The target is a TcaA NTF2-like domain-containing protein from Lysinibacillus.

Target sequence: MVDVSTSNVVGINSLLYTTETSTNFAFSIPLYSMLDQFDGWITKPLSANEIRSVANVYVSSQEAPIEQETTNETDAQLAGQFVQAFRLYYEMALNEGDFYWITDMLAPGSSAYQELEKYMDEIAYQGHYFYFTGNEVLDVQYSNGQYYVDMNETFDFYDAQSNYQFYDRYKTYTVIIDDYGAYKIANIKIH

Starting minibinder sequence: GREDRIEYMLEKAKEFLEKLIENLVDFISSNPDSSDDSATAAFAFFSQLIRKFLKAQQKQQRRR

Co-folded model of the target and the binder:
């Protein structure tokens, strides 16, 4: 049985991940060196056989057959994962007071873009600290070309005097896929 | 300090990408007859997140 994450990290870290400033962020797979190849895959889709060839990983026992996944169901799962990824960069944005950590994940001209830009301006240089602790996708619903991702989010908050507060939020993110196939957040509703 | 926190958060983002790669491998292994459209969607999404991570690394490196 191959352990992809462990084996590839050891071999690849020593050989392939070599930017002057990226050496501290080793990947299990040489993802940085594959960036041009991934860009090519966006414009010229790979066949199923080509994808299996790229994976080149252990499959000694087959999963139960999955016959009827749809593109819509796949996109819903990816929309949920996109929101989870967004939260990682949003924590960076909040703590740096720097909206540009997240601008490329927000739909231009959307309410999410406008409201988060305003919020980032309001909190800039206030000495607040955010530590995100929970990031659970509760459900994803598709309607009218958009994905509605329900999230349970928790975070620790410290004000400029280090006073602590815990927050538990229920949010719904509206996620779209733009004309270039990129996921973007268009709206955020806090319940 | 703040530099240490951003490096920590970038490490978390890298770990999230590694998990997505494992999920892609599992998806390919579980769906040998899957349509090219589903595989294309997954690779496009993965490519978006990789490019985002690389931009974030470059942004952090410029701040040093």
């Amino acid at each position: 049985m191959v352990d992809v994450s462990t084996s590839n990290v050891v071999g690849i870290n020593s050989l392939l991940y070599t930017t002057e400033t990226s050496t501290n962020f080793a990947f299990s797979i040489p993802l940085y060196s594959m960036l041009d190849q991934f860009d090519g895959w966006i414009t010229k889709p790979l066949s199923a056989n080509e994808i299996r060839s790229v994976a080149n990983v252990y499959v000694s026992s087959q999963e139960a057959p999955i016959e009827q996944e749809t593109t819509n169901e796949t996109d819903a799962q990816l929309a949920g994962q996109f929101v989870q990824a967004f939260r990682l960069y949003y924590e960076m944005a909040l703590n740096e007071g720097d909206f540009y950590w997240i601008t490329d994940m927000l739909a231009p001209g959307s309410s999410a873009y406008q409201e988060l830009e305003k919020y980032m301006d309001e909190i800039a240089y206030q000495g607040h600290y955010f530590y995100f602790t929970g990031n659970e996708v509760l459900d994803v619903q598709y309607s009218n070309g958009q994905y509605y991702v329900d999230m349970n989010e928790t975070f620790d908050f410290y004000d400029a005097q280090s006073n602590y507060q815990f927050y538990d939020r229920y949010k719904t993110y509206t996620v779209i896929i733009d004309d270039y196939g990129a996921y973007k957040i268009a709206n955020i509703k806090i319940h | 300090g703040r530099e240490d926190r951003i490096e920590y958060m970038l490490e978390k983002a890298k770990e999230f990408l590694e998990k997505l790669i494992e999920n892609l491998v599992d998806f390919i292994s579980s769906n040998p007859d899957s349509s090219d459209d589903s595989a294309t969607a997954a690779f496009a999404f993965f490519s978006q997140l990789i490019r985002k991570f690389l931009k974030a690394q470059q942004k952090q490196q410029r701040r040093r």

All structures and outcomes here are computed predictions rather than measurements, and real binding may differ.

Problem: S30, in the binder's first helix, makes no lasting contact with the target. How does S30D compare with the starting design, which serves as the reference?

Solution: The mutant is a far poorer predicted binder, and the change is dropped. It cannot be placed reliably on the target, so contacts offer no explanation. One possibility is that the new negative charge is unwelcome near target E63.

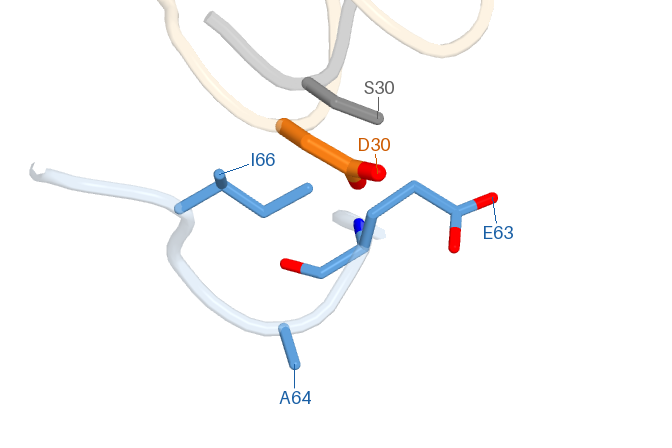
S30D laid onto the earlier pose, with the old side chain gray, the new one orange, and target E63, A64 and I66 blue. Here and below, any dashes link polar atoms that lie close in one sampled model; a bond that most other predictions lack is treated as absent in the text.

Problem: Binder F45, in the second helix, nestles against target L78, Q81, F82 and Y183. What does F45W do?

Solution: Predicted affinity is much lower, and F45 stays. No trustworthy arrangement of the complex emerges. Tryptophan is also aromatic, but its larger double ring probably overfills a space that suits phenylalanine.

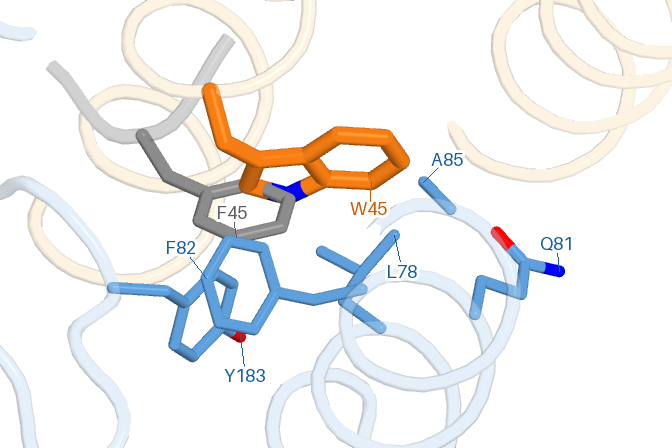
F45W among target L78, Q81, F82, A85 and Y183.

Problem: S29, in the binder's first helix, has no consistent partner on the target. What follows from S29A?

Solution: The modelled interaction is about as strong as before, so the reference stands. The binder shifts position, and A29 grazes target V59 and Q62. Apparently neither this light touch nor the lost hydroxyl matters much.

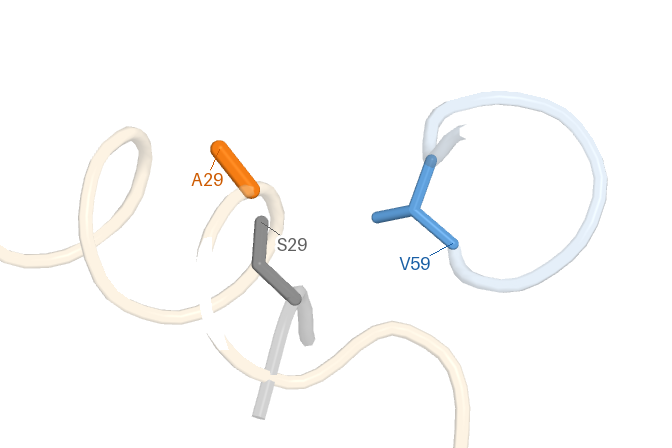
S29A beside target V59.

Problem: S34 lies in the loop between the binder's helices, with no stable target contact. How does S34G fare?

Solution: It is strongly disfavored by the calculation and is discarded. The mutant has no well-defined position on the target. Lost contacts cannot account for this, but glycine frees the backbone and may loosen the turn that aligns the helices.

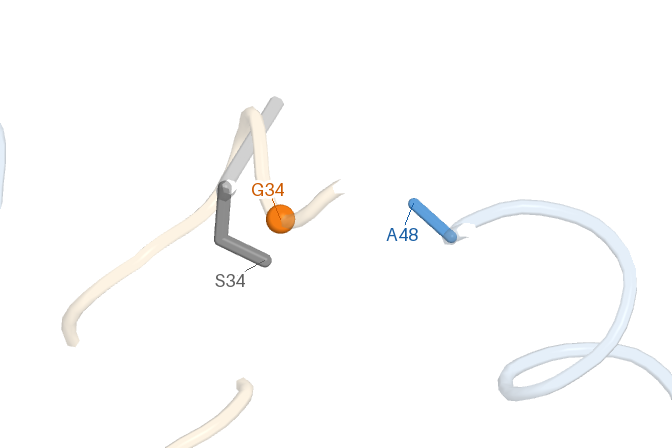
S34G overlaid on the earlier pose, near target A48.

Problem: Binder L24, in the first helix, does not steadily touch the target. What is the effect of L24Y?

Solution: This mutant is predicted to bind more tightly and becomes the reference. Y24 has no steady partner either, although the binder sits differently on the target. The larger ring may encourage that repositioning, but direct contacts do not explain the gain.

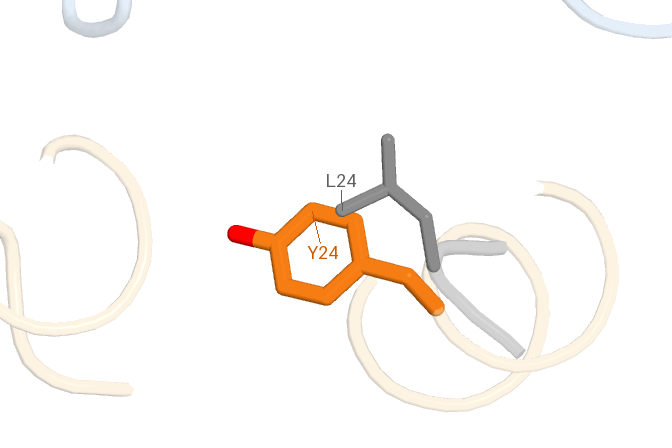
L24Y with the old binder laid onto the new pose and no target residue close enough to draw.

Problem: L10, in the binder's first helix, rests against target M92. With Y24 now in place, what happens with L10K?

Solution: The modelled interaction gets much weaker, and leucine is retained. The binder's placement becomes uncertain. Leucine against methionine is a natural hydrophobic pairing, and putting a charge there probably costs lysine its surrounding water without compensation.

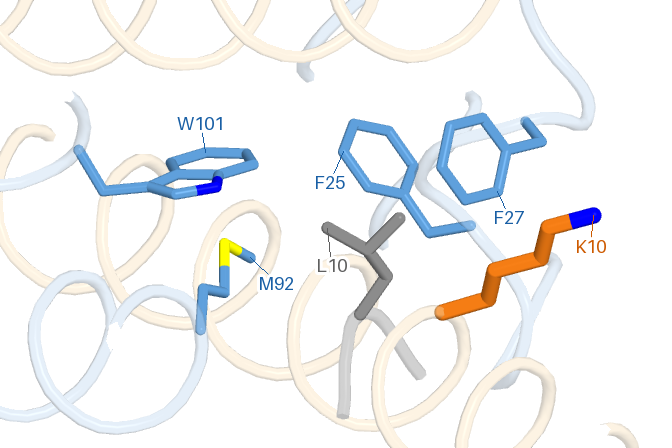
L10K with target F25, F27, M92 and W101.

Problem: A44, in the binder's second helix, lacks a persistent target contact in the reference. How does A44V compare?

Solution: The mutant is predicted to bind far more weakly and is set aside. With no dependable model of the complex, the cause is unclear. Valine branches close to the backbone, so it may crowd its surroundings or suit this stretch of helix less well than alanine.

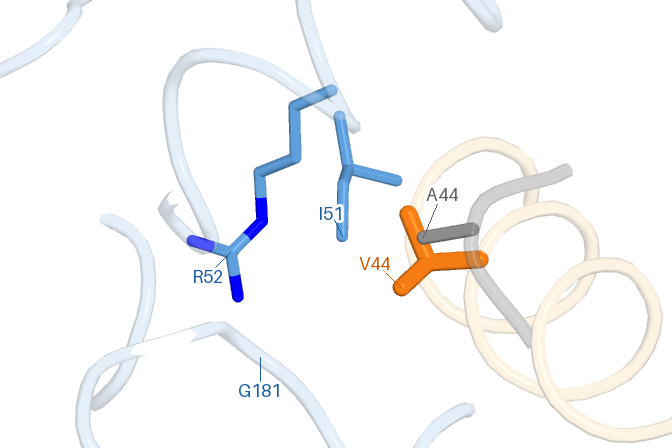
A44V placed on the earlier pose, with target I51, R52 and G181.

Problem: Binder F53, in the second helix, only brushes target Y89. What comes of F53G?

Solution: Predicted affinity falls sharply, so F53 remains. The calculation finds no convincing way to seat the mutant. Such a slight contact seems insufficient to explain the loss. More likely the ring supports the binder's own fold, or glycine destabilizes the helix.

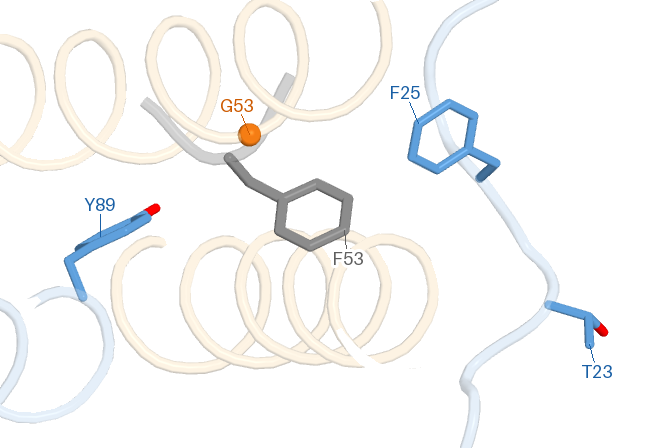
F53G near target T23, F25 and Y89.

Problem: A39 sits early in the binder's second helix and has no regular contact with the target. What does A39V do?

Solution: The mutant is a better predicted binder, and the reference now carries both L24Y and A39V. V39 meets target A48 and I51, and the binder shifts. Binder V25 gains contact with target A55, binder T40 with target A48, and binder F43 with target L46. Meanwhile, binder R5 loses its packing and hydrogen bond with target Y129, and binder S38 loses its hydrogen bond to target T74. Valine seems to reach a hydrophobic patch that alanine misses, with the new packing outweighing those losses.

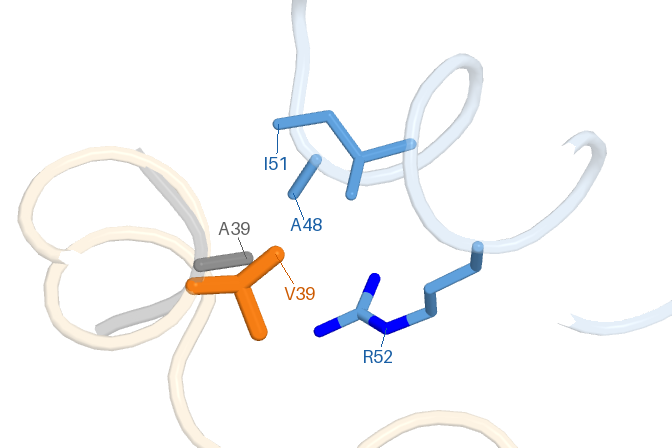
A39V with target A48, I51 and R52, the old binder laid onto the new pose.

Problem: In this reference, binder S29 in the first helix lies against target V59. How does S29A fare in this setting?

Solution: Predicted affinity is essentially unchanged, and serine stays. A29 leans on V59 as well, which suggests that this contact does not depend on the hydroxyl.

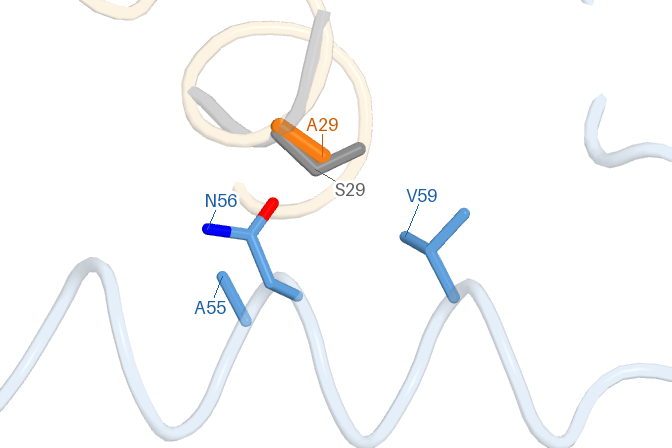
S29A alongside target A55, N56 and V59.

Problem: L49, in the binder's second helix, presses against target F82. What is the result of L49F?

Solution: The calculation heavily disfavors the mutant, and L49 is kept. F49 contacts target A85 instead of F82. Both side chains are hydrophobic, so shape is the likely issue: a broad, rigid ring may not fit where leucine does.

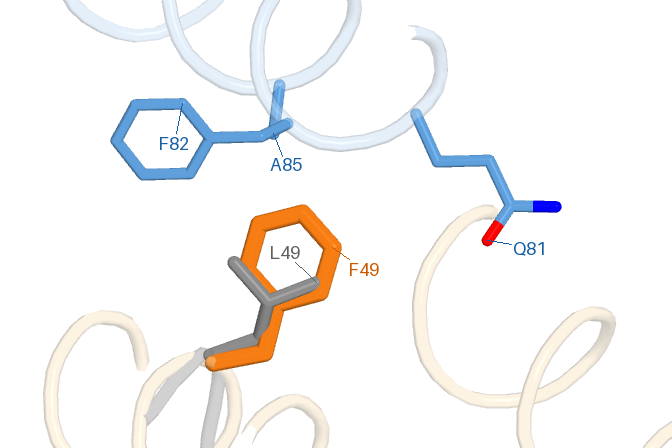
L49F next to target Q81, F82 and A85.

Problem: Binder S30, in the first helix, now forms a hydrogen bond with target Q68. What happens with S30F?

Solution: The mutant is predicted to bind about as tightly as the reference and is not adopted. F30 lies against target V59, the bond to Q68 disappears, and binder S29 gains a hydrogen bond to the backbone of target A55. These exchanges may cancel out. Tolerance of a large ring hints that S30D suffers from charge rather than size, although that mutant comes from a different reference.

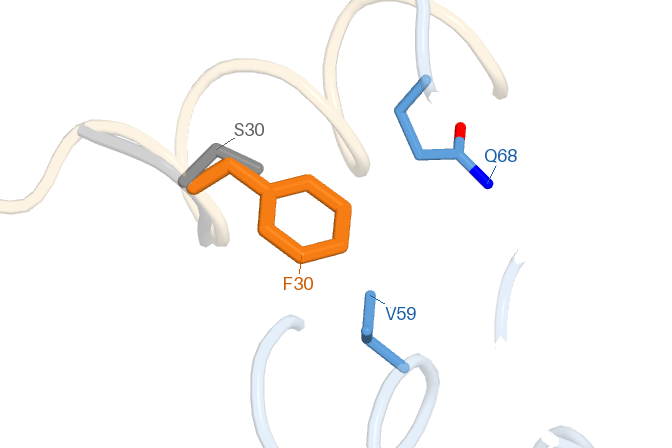
S30F with target V59 and Q68.

Problem: R63, near the end of the binder's second helix, rests on target E96 and forms salt bridges with E96 and D98. How does R63K compare?

Solution: The calculation has no real preference, so arginine remains. K63 keeps the salt bridge to E96 but not to D98. A positive charge beside this acidic patch may matter more than the exact group that carries it.

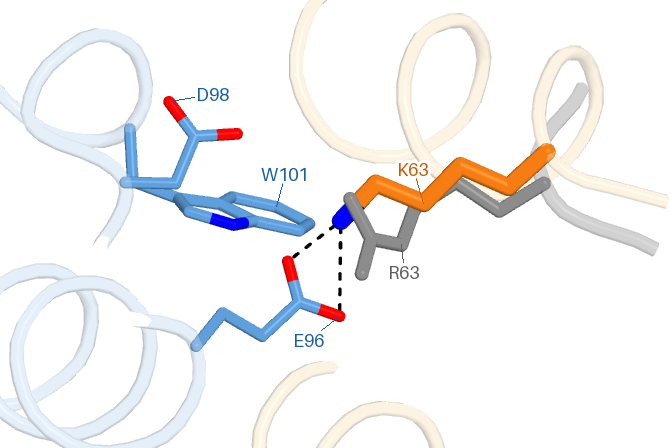
R63K near target E96, D98 and W101.

Problem: Binder I50, in the second helix, sits against target F38. What follows from I50L?

Solution: The modelled interaction holds about level, leaving the reference as it is. L50 preserves the F38 contact and also reaches target L15. The site appears to accept either hydrophobic shape, and the added contact brings no evident benefit.

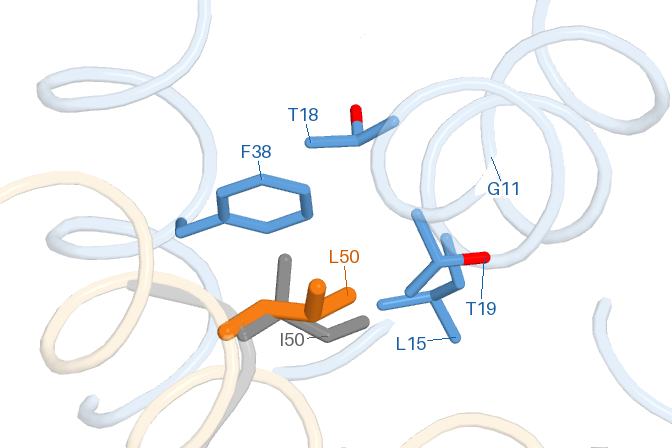
I50L among target G11, L15, T18, T19 and F38.

Problem: S47, in the binder's second helix, is tucked against target W41. What is the effect of S47M?

Solution: This is a much poorer predicted binder, and S47 is retained. M47 touches target L16, F38 and W41, and binder R5 regains contact with target Y129, but binder L49 loses target F82. The longer side chain may wedge the helix out of its preferred fit. L49F also loses the F82 contact, which points to its importance without proving it.

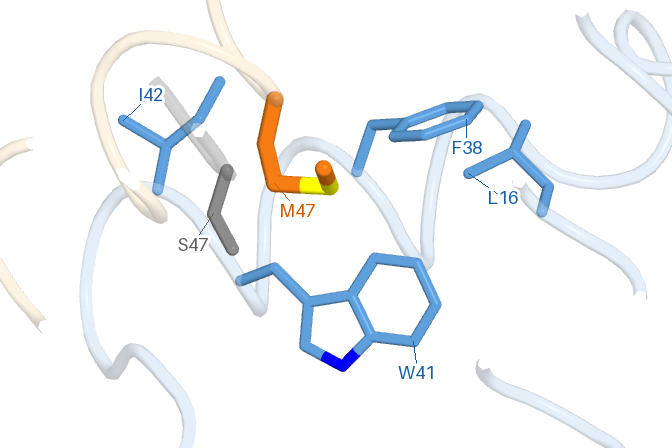
S47M with target L16, F38, W41 and I42.

Problem: E18, in the binder's first helix, has no sustained target contact in the reference. What does E18Q do?

Solution: Predicted affinity stays about the same, and the change is not carried forward. Q18 lies against target T19 and hydrogen bonds to its backbone, while binder F43 picks up target I12. A surface hydrogen bond often just replaces one with water, which may be why little is gained.

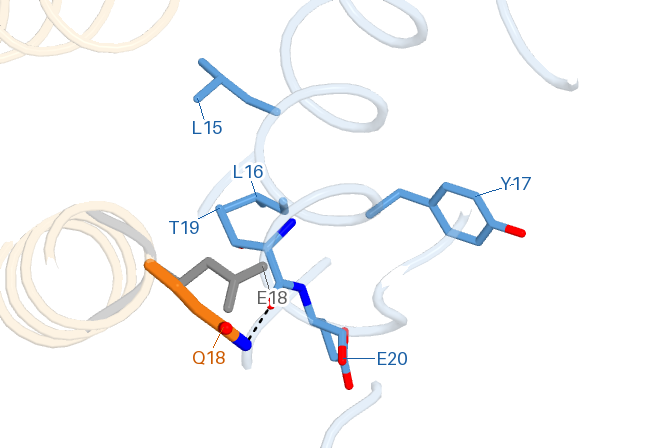
E18Q beside target L15, L16, Y17, T19 and E20.

The best design overall carries L24Y and A39V. It is a far better predicted binder than the starting design, and its interface is modelled with confidence.

Final sequence: GREDRIEYMLEKAKEFLEKLIENYVDFISSNPDSSDDSVTAAFAFFSQLIRKFLKAQQKQQRRR

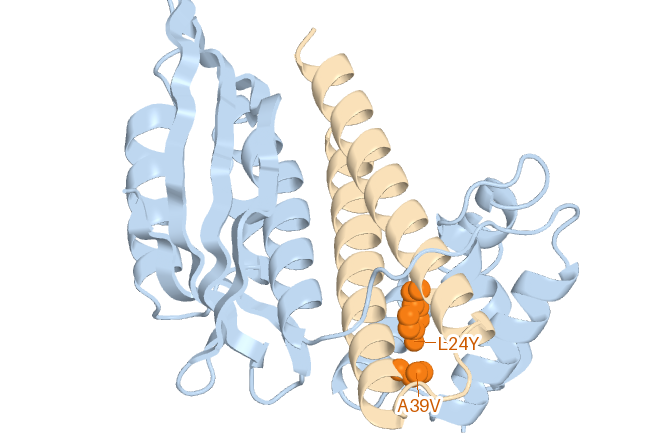
The whole final complex, with the target pale blue, the binder pale orange, and the side chains changed by L24Y and A39V as orange spheres.

Against this target, the predictions favor closely fitted hydrophobic side chains along the binder's second helix. That means phenylalanine at 45 against target L78, Q81, F82 and Y183, leucine at 49 against target F82, and valine at 39 against target A48 and I51. Isoleucine or leucine serves at 50 beside target F38. In the first helix, the predictions favor leucine at 10 against target M92 and tyrosine at 24, which meets target I51 in the final model.

Around this packing, positive binder residues pair with acidic target residues: R5 with E91, R51 with D39, K52 with D104, K59 with D98, and R63 with E96 and D98. Of these, only position 63 is tested, and lysine does about as well there. Binder positions 18, 29 and 30 also allow some variation, with no predicted gain.

The calculations argue against extra bulk at binder positions 44, 45, 47 and 49, lysine at 10, glycine in place of S34 or F53, and, at least in the starting design, aspartate at 30. Overall, they favor modest hydrophobic growth toward target A48 and I51 while preserving the close fit around target F82.